Researcher: The target is sporulation protein YqfC from Eubacteriales: MQEHAREAVVSALKLPKDVMMGEVLLSFIGRQAVLIENYRSIVLYTDTLVKLQARNCRVLIHGARLTIEYYTSDEMRIAGFIQSVEFESS

The starting binder is this nanobody, numbered sequentially along its chain: EVQLVESGGGLVQPGGSLRLSCAASGVSSSAILMGWFRQAPGKGREFVATHLSIGTDTRTNYADSVKGRFTISRDNAGNSVYLQMNSLRAEDTAVYYCLFLAYGRDDGGRARTYWGQGTQVTVSS

In silico complex, binder last:
């Protein structure tokens, strides 16, 4: 479940490439953090909203004290108090 | 170690202007995103402005309360961010913090969020 998925997400991202192609992937550690893969760019970064552009949608992470803990070309981790996730058509 | 140092705060009369600066050291390249947040006494830290640079494109975003009065900018090297604050009001009184999403020299290819220690802006007649 989330405890199993947390370690699997960090250490063994061996998900099939076909499943990961093109789709944004979100992996939650409860309300404390979300790991996001396959995004294209940051649209907005505030303490209450991180908005990302993905291939076919925008992903809105709503919360409080949101921080991007780390960011690479492949993944980012957002921490804080996550309250909701919303998808918009792009 | 990445360090951010804000400067340019001070006491100013309503309607006045200030220019904040924030310089980063210990970064390996231009920051992905730079911004300003502020914290008034007794309140949480709130978003003020961000500047996002990707290649030759730029994008700025402002809190509604400062739009039209504040302008965020950066230097060409991407190591400093500025906030020009015009038409200041008493409600702008706060400690202002800069934020960088940036690669440190020893971060192993991950960018991280770094915060400055803050500079006081006081708008008072």
């Amino acid at each position: 479940m989330q405890e199993h998925a947390r370690e699997a997400v960090v250490s063994a991202l061996k998900l099939p490439k076909d499943v990961m192609m093109g789709e944004v992937l979100l992996s939650f550690i409860g309300r404390q953090a979300v790991l996001i893969e396959n995004y294209r760019s940051i649209v907005l970064y505030t303490d209450t909203l991180v908005k990302l552009q993905a291939r076919n949608c925008r992903v809105l992470i709503h919360g409080a004290r949101l921080t991007i803990e780390y960011y690479t070309s492949d993944e980012m981790r957002i921490a804080g108090f996550i309250q909701s996730v919303e998808f918009e058509s792009s | 170690e990445v360090q951010l140092v804000e400067s340019g705060g001070g006491l100013v009369q309503p309607g006045g202007s200030l220019r904040l600066s924030c310089a980063a050291s210990g970064v390996s390249s231009s920051a992905i995103l730079m911004g300003w947040f502020r914290q008034a006494p007794g309140k949480g830290r709130e978003f003020v402005a961000t500047h996002l640079s990707i290649g030759t494109d730029t994008r700025t975003n402002y809190a509604d309360s400062v739009k039209g009065r504040f302008t965020i900018s950066r230097d060409n090297a991407g190591n400093s961010v500025y906030l020009q604050m015009n038409s200041l009001r008493a409600e702008d009184t706060a400690v202002y913090y800069c934020l960088f999403l940036a690669y440190g020299r020893d971060d192993g290819g991950r960018a991280r969020t770094y915060w400055g220690q803050g500079t006081q802006v006081t708008v008072s007649s």

Modeller: All the structures and binding effects here are model predictions, so experiments might tell a different story.

Researcher: What does p.Thr113Val do in the nanobody's CDR3?

Modeller: It is predicted to be severely damaging. Thr113 lies against Thr67 on a target strand and pairs its backbone with that of the target's Ile68. Its hydroxyl also hydrogen-bonds to the Ile68 backbone and to the target's Tyr45. Valine has nearly the same shape but puts a methyl in place of the hydroxyl, and the mutant has no reliable docked arrangement. Those side-chain hydrogen bonds probably matter, so threonine stays.

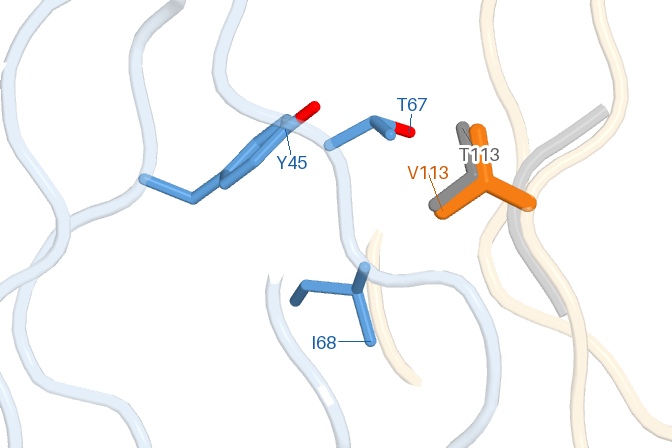
The p.Thr113Val site, with the old side chain in gray, the new one in orange and target residues Tyr45, Thr67 and Ile68 in blue. These views use one predicted model apiece and draw its polar contacts as dashes; the text goes by what most predictions agree on, which may be fewer bonds.

Researcher: And p.Leu99Tyr, also in CDR3?

Modeller: The predicted effect is strongly negative. Leu99 makes a hydrophobic contact with the ring of the target's Tyr45. With tyrosine there, the nanobody cannot be placed on the target with confidence. A longer, rigid side chain with a polar tip may not fit the space that leucine fills. The baseline is still the starting design.

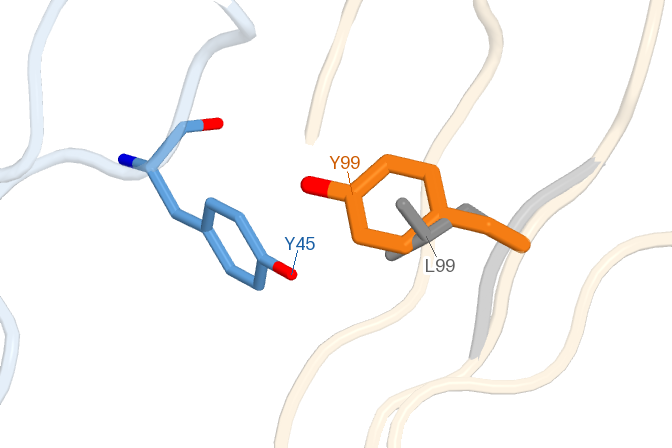
The p.Leu99Tyr mutant laid onto the earlier design's pose, beside target Tyr45.

Researcher: How does p.Ala111Trp fare in the same loop?

Modeller: It ranks far worse. Ala111 forms a backbone-to-backbone hydrogen bond with the target's Tyr71 and rests against that residue. The tryptophan mutant yields no dependable complex. Backbone pairing holds two chains close together, so I suspect there is no room for a bulky indole.

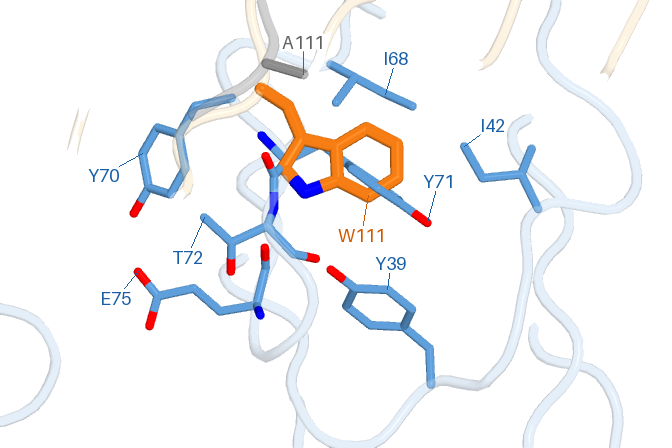
The p.Ala111Trp mutant overlaid on the earlier pose, with target Tyr39, Ile42, Ile68, Tyr70, Tyr71, Thr72 and Glu75.

Researcher: What about p.Ile32Trp, in CDR1?

Modeller: That is predicted to be highly damaging. Ile32 leans on the target's Tyr71, giving the ring a compact nonpolar partner. Tryptophan could in principle stack with a tyrosine, but no convincing binding mode emerges. Its size and flat shape may be a poor substitute for isoleucine's branching.

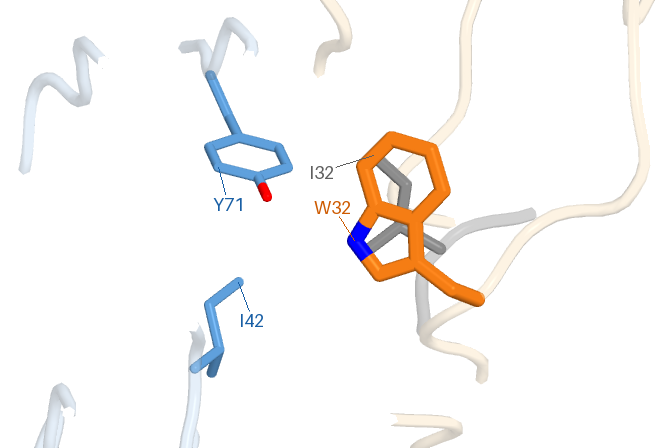
Close-up of p.Ile32Trp with target Ile42 and Tyr71.

Researcher: And a smaller ring there, with p.Ile32His?

Modeller: It ranks worse than the baseline, though by less than tryptophan. Histidine replaces the hydrocarbon next to the target's Tyr71 with a polar ring, and the docking is again uncertain. This suggests that bulk is not the only concern at this position, and that shape or polarity counts too.

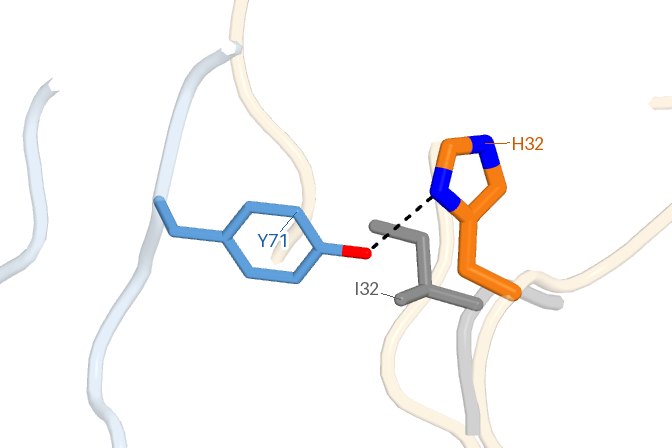
Close-up of p.Ile32His beside target Tyr71.

Researcher: Back in CDR3, what happens with p.Ala111Leu?

Modeller: The predicted effect is sharply negative. Leucine offers more hydrophobic surface than alanine, but the model finds no trustworthy placement, so I cannot say that the backbone bond to the target's Tyr71 survives. Like the tryptophan result, this points to a cramped site.

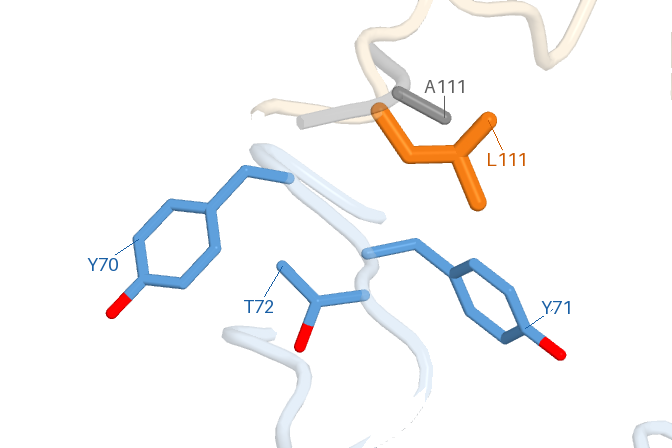
The p.Ala111Leu mutant superimposed on the earlier pose, with target Tyr70, Tyr71 and Thr72.

Researcher: How does p.Ile32Arg compare?

Modeller: It ranks much worse. Arginine can lie over an aromatic ring in a cation–pi interaction, yet here the isoleucine contact with the target's Tyr71 gives way to an unresolved binding mode. A long, charged side chain seems ill suited to this nonpolar contact. The starting design remains the baseline.

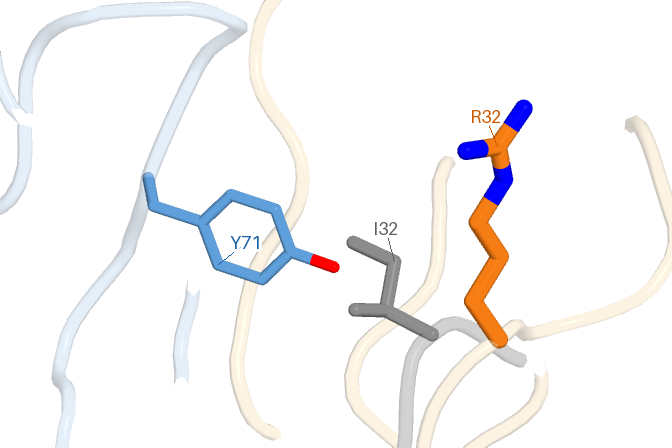
Close-up of p.Ile32Arg next to target Tyr71.

Researcher: What does p.Gly109Arg do in CDR3?

Modeller: It is predicted to be advantageous. Gly109 only grazes the target's Tyr71 and Thr72, and arginine does no more, so the contacts do not explain the gain. Replacing glycine might limit the loop's flexibility, but that is a guess. This mutant becomes the baseline.

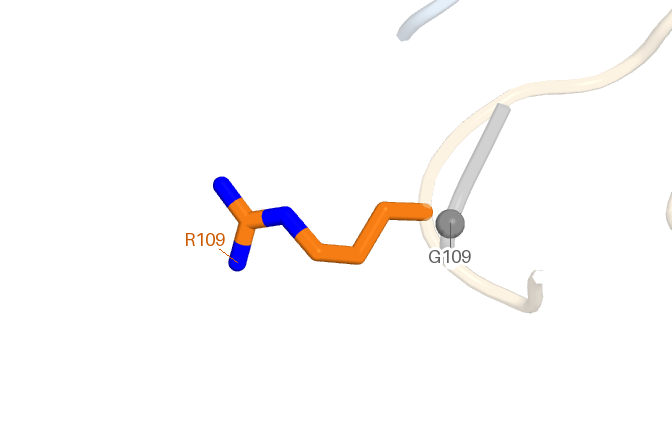
Close-up of p.Gly109Arg, with no target residue near enough to be drawn.

Researcher: With Arg109 in place, what about p.Leu101Ile?

Modeller: It ranks far worse. Leu101, in CDR3, nestles against the target's Ile68 and Tyr71. Isoleucine is the same size and similarly hydrophobic, but it branches closer to the backbone, and the mutant has no credible docked structure. I infer that this spot depends on side-chain shape.

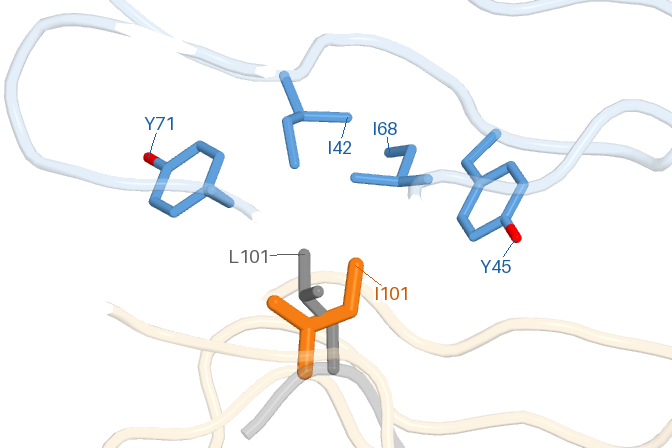
Close-up of p.Leu101Ile among target Ile42, Tyr45, Ile68 and Tyr71.

Researcher: And p.Tyr103Leu, a little further along the loop?

Modeller: The prediction is that it is very damaging. Tyr103 merely brushes the target's Tyr71 and Thr72, yet with leucine the nanobody's placement becomes unreliable. Such light contact hardly accounts for so large an effect. The tyrosine may help hold CDR3 in shape, and it is kept.

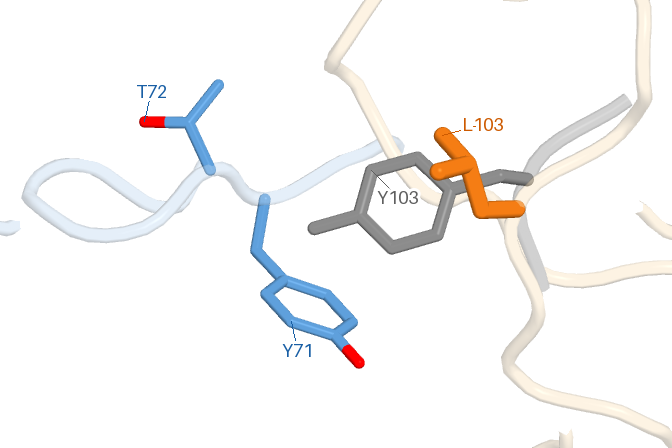
Close-up of p.Tyr103Leu with target Tyr71 and Thr72.

Researcher: What comes of p.Leu99Ala?

Modeller: Its predicted effect is heavily negative. Alanine is probably too short to reach the target's Tyr45 as leucine does, and no well-defined complex results. With both a larger and a smaller residue faring badly, position 99 appears to need a medium-sized nonpolar side chain.

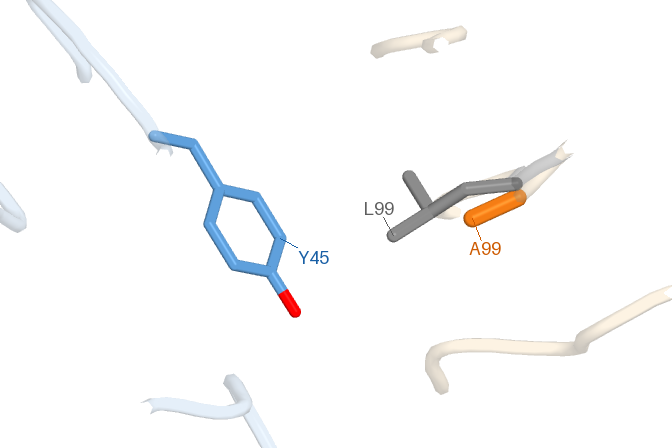
The p.Leu99Ala mutant laid onto the earlier pose, beside target Tyr45.

Researcher: How about p.Leu101Met?

Modeller: It ranks far below the baseline. Methionine is hydrophobic and flexible, but it lacks the forked end that leucine sets against the target's Ile68 and Tyr71, and the model cannot settle on a binding mode. Together with isoleucine, it suggests that hydrophobicity alone is not enough here.

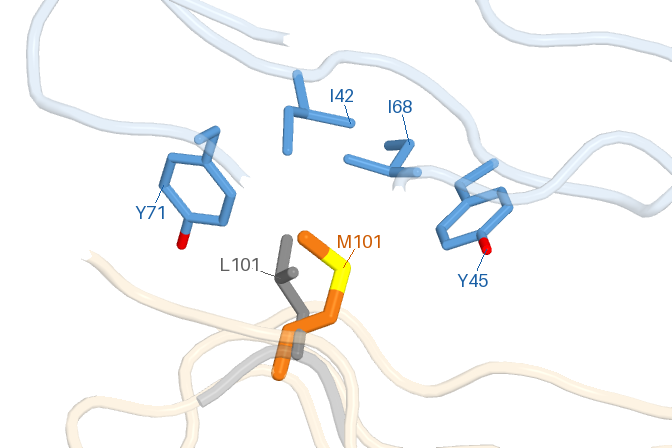
Close-up of p.Leu101Met with target Ile42, Tyr45, Ile68 and Tyr71.

Researcher: What is the effect of p.Arg110Lys in CDR3?

Modeller: It is predicted to be damaging. In the baseline, Arg110 lies against the target's Tyr70 and Thr72, where a strand runs into a loop. Lysine keeps the positive charge and touches the same residues, so no lost partner explains the drop. Arginine's broad, flat guanidinium group may cover that surface better, and it stays.

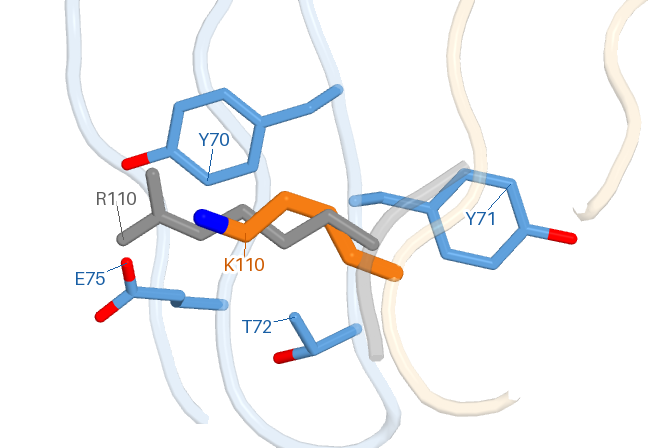
Close-up of p.Arg110Lys with target Tyr70, Tyr71, Thr72 and Glu75.

Researcher: Returning to CDR1, how does p.Ile32Leu do?

Modeller: It ranks worse. Leucine still sits against the target's Tyr71, so the contact survives, though perhaps with a poorer fit. Since tryptophan, histidine, arginine and even this isomer all fall short, isoleucine's particular shape seems to matter, either against the ring or within CDR1 itself.

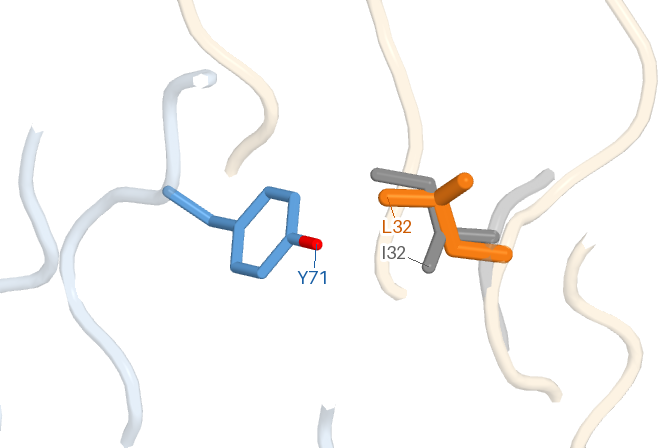
Close-up of p.Ile32Leu beside target Tyr71.

Researcher: And p.Ile54Glu, in CDR2?

Modeller: The predicted effect is positive. Ile54 has no consistent contact with the target, whereas glutamate forms a hydrogen bond to the target's Tyr71. A carboxylate is a good acceptor for a tyrosine hydroxyl, which may explain the gain, as might removing an unused hydrophobic side chain. The baseline now carries Glu54 and Arg109.

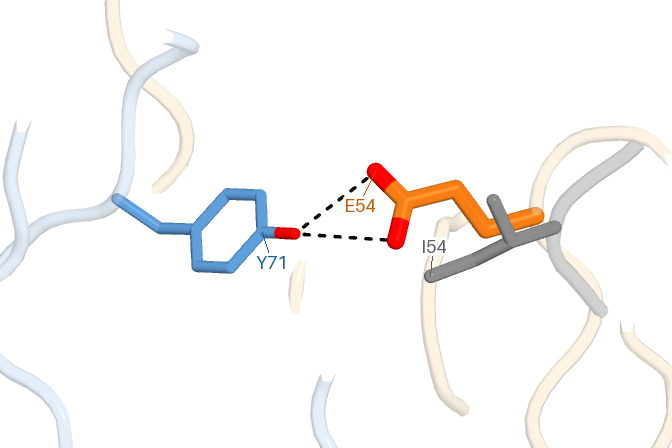
Close-up of p.Ile54Glu with target Tyr71.

Researcher: What does p.Ala111Ser do on that baseline?

Modeller: It is predicted to be badly damaging. Serine keeps alanine's backbone pairing and packing with the target's Tyr71, and even adds a hydrogen bond to that residue's backbone. The contacts alone therefore fail to explain the loss. Burying a hydroxyl in a tight space may cost more than the new bond returns, which would fit the results for leucine and tryptophan.

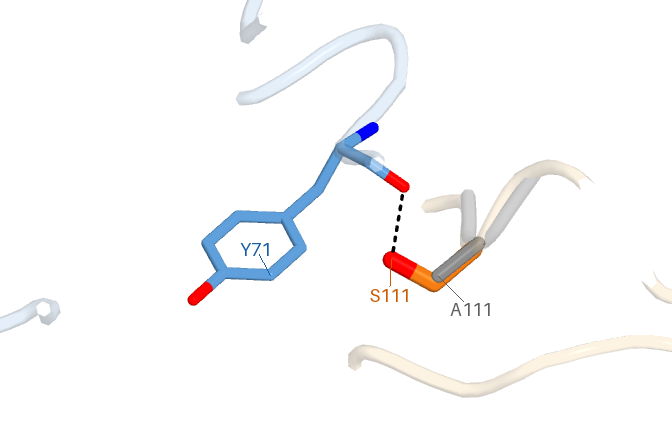
Close-up of p.Ala111Ser against target Tyr71.

Researcher: How does p.Ala102Gly in CDR3 turn out?

Modeller: It is predicted to be tolerated, ranking about level with the baseline. Neither alanine nor glycine makes a lasting target contact here. Elsewhere, the nanobody's Leu101 gains packing against the target's Tyr45, while its Glu54 loses the hydrogen bond to Tyr71. These shifts may offset each other, and the mutation is not carried forward.

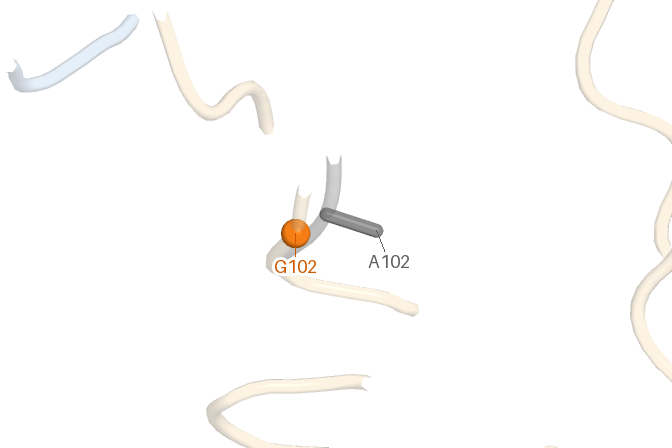
Close-up of p.Ala102Gly, with no target residue within drawing range.

Researcher: And p.Ala111Gly?

Modeller: It ranks better and becomes the baseline. Glycine gives up alanine's packing on the target's Tyr71 but keeps the backbone pairing. The nanobody's Leu101 and Ala102 now hydrogen-bond to Tyr71 through their backbones, and Leu101 also reaches the target's Tyr45, although the bond from Glu54 to Tyr71 is lost. Removing the methyl probably lets the loop settle more closely around the tyrosine. That fits the whole series here, in which every residue larger than alanine does much worse.

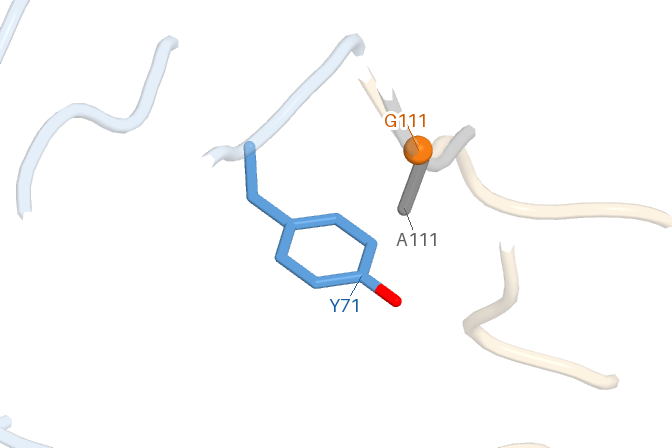
Close-up of p.Ala111Gly beside target Tyr71.

Researcher: Which design is best overall?

Modeller: It is the one combining p.Ile54Glu, p.Gly109Arg and p.Ala111Gly, which ranks far better than the start and has a confidently predicted interface.

Its sequence is: EVQLVESGGGLVQPGGSLRLSCAASGVSSSAILMGWFRQAPGKGREFVATHLSEGTDTRTNYADSVKGRFTISRDNAGNSVYLQMNSLRAEDTAVYYCLFLAYGRDDGRRGRTYWGQGTQVTVSS

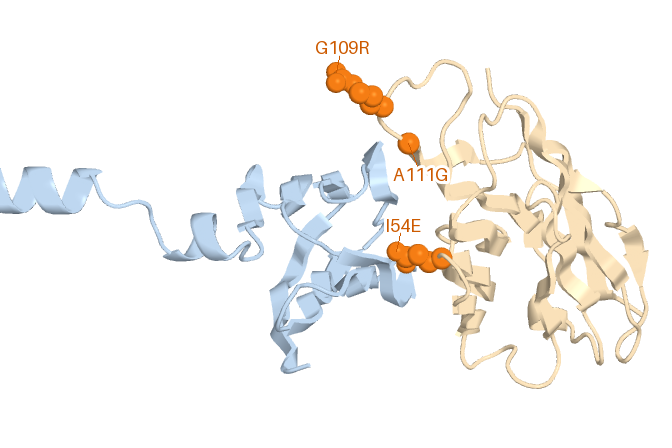
The whole final complex, with the target in pale blue, the nanobody in pale orange and the side chains that differ from the start as orange spheres.

Researcher: So what does this target want from a binder?

Modeller: The predictions favor a close fit around the target's Tyr45, Ile68 and Tyr71, with CDR3 pairing its backbone to Ile68 and Tyr71. On the nanobody, that means threonine at 113, whose hydroxyl bonds to Tyr45 and the Ile68 backbone, and glycine at 111, which leaves room beside Tyr71. They also favor specific hydrophobic shapes: leucine at 99 against Tyr45, leucine at 101 against all three residues, and isoleucine at 32 against Tyr71. Tyrosine is preferred at 103, where it packs against Tyr71 in the final design, and arginine at 110, along the target's Tyr70 and Thr72.

The nanobody's Leu33 and Leu52 add contacts with the target's Tyr45 and Ile42, while framework residues Phe37, Phe47 and Asn61 cover the target's Leu44, Thr46 and Asp47. None of these is mutated, so their preferences are unknown. Arg109 and Glu54 are favored at the periphery, though neither holds a steady target contact in the final design.

The predictions argue against anything larger than alanine at 111, against losing the hydroxyl at 113, and against resizing or reshaping the side chains at 32, 99 and 101. Even conservative swaps can be costly here, and an extra hydrogen bond does not guarantee better predicted binding.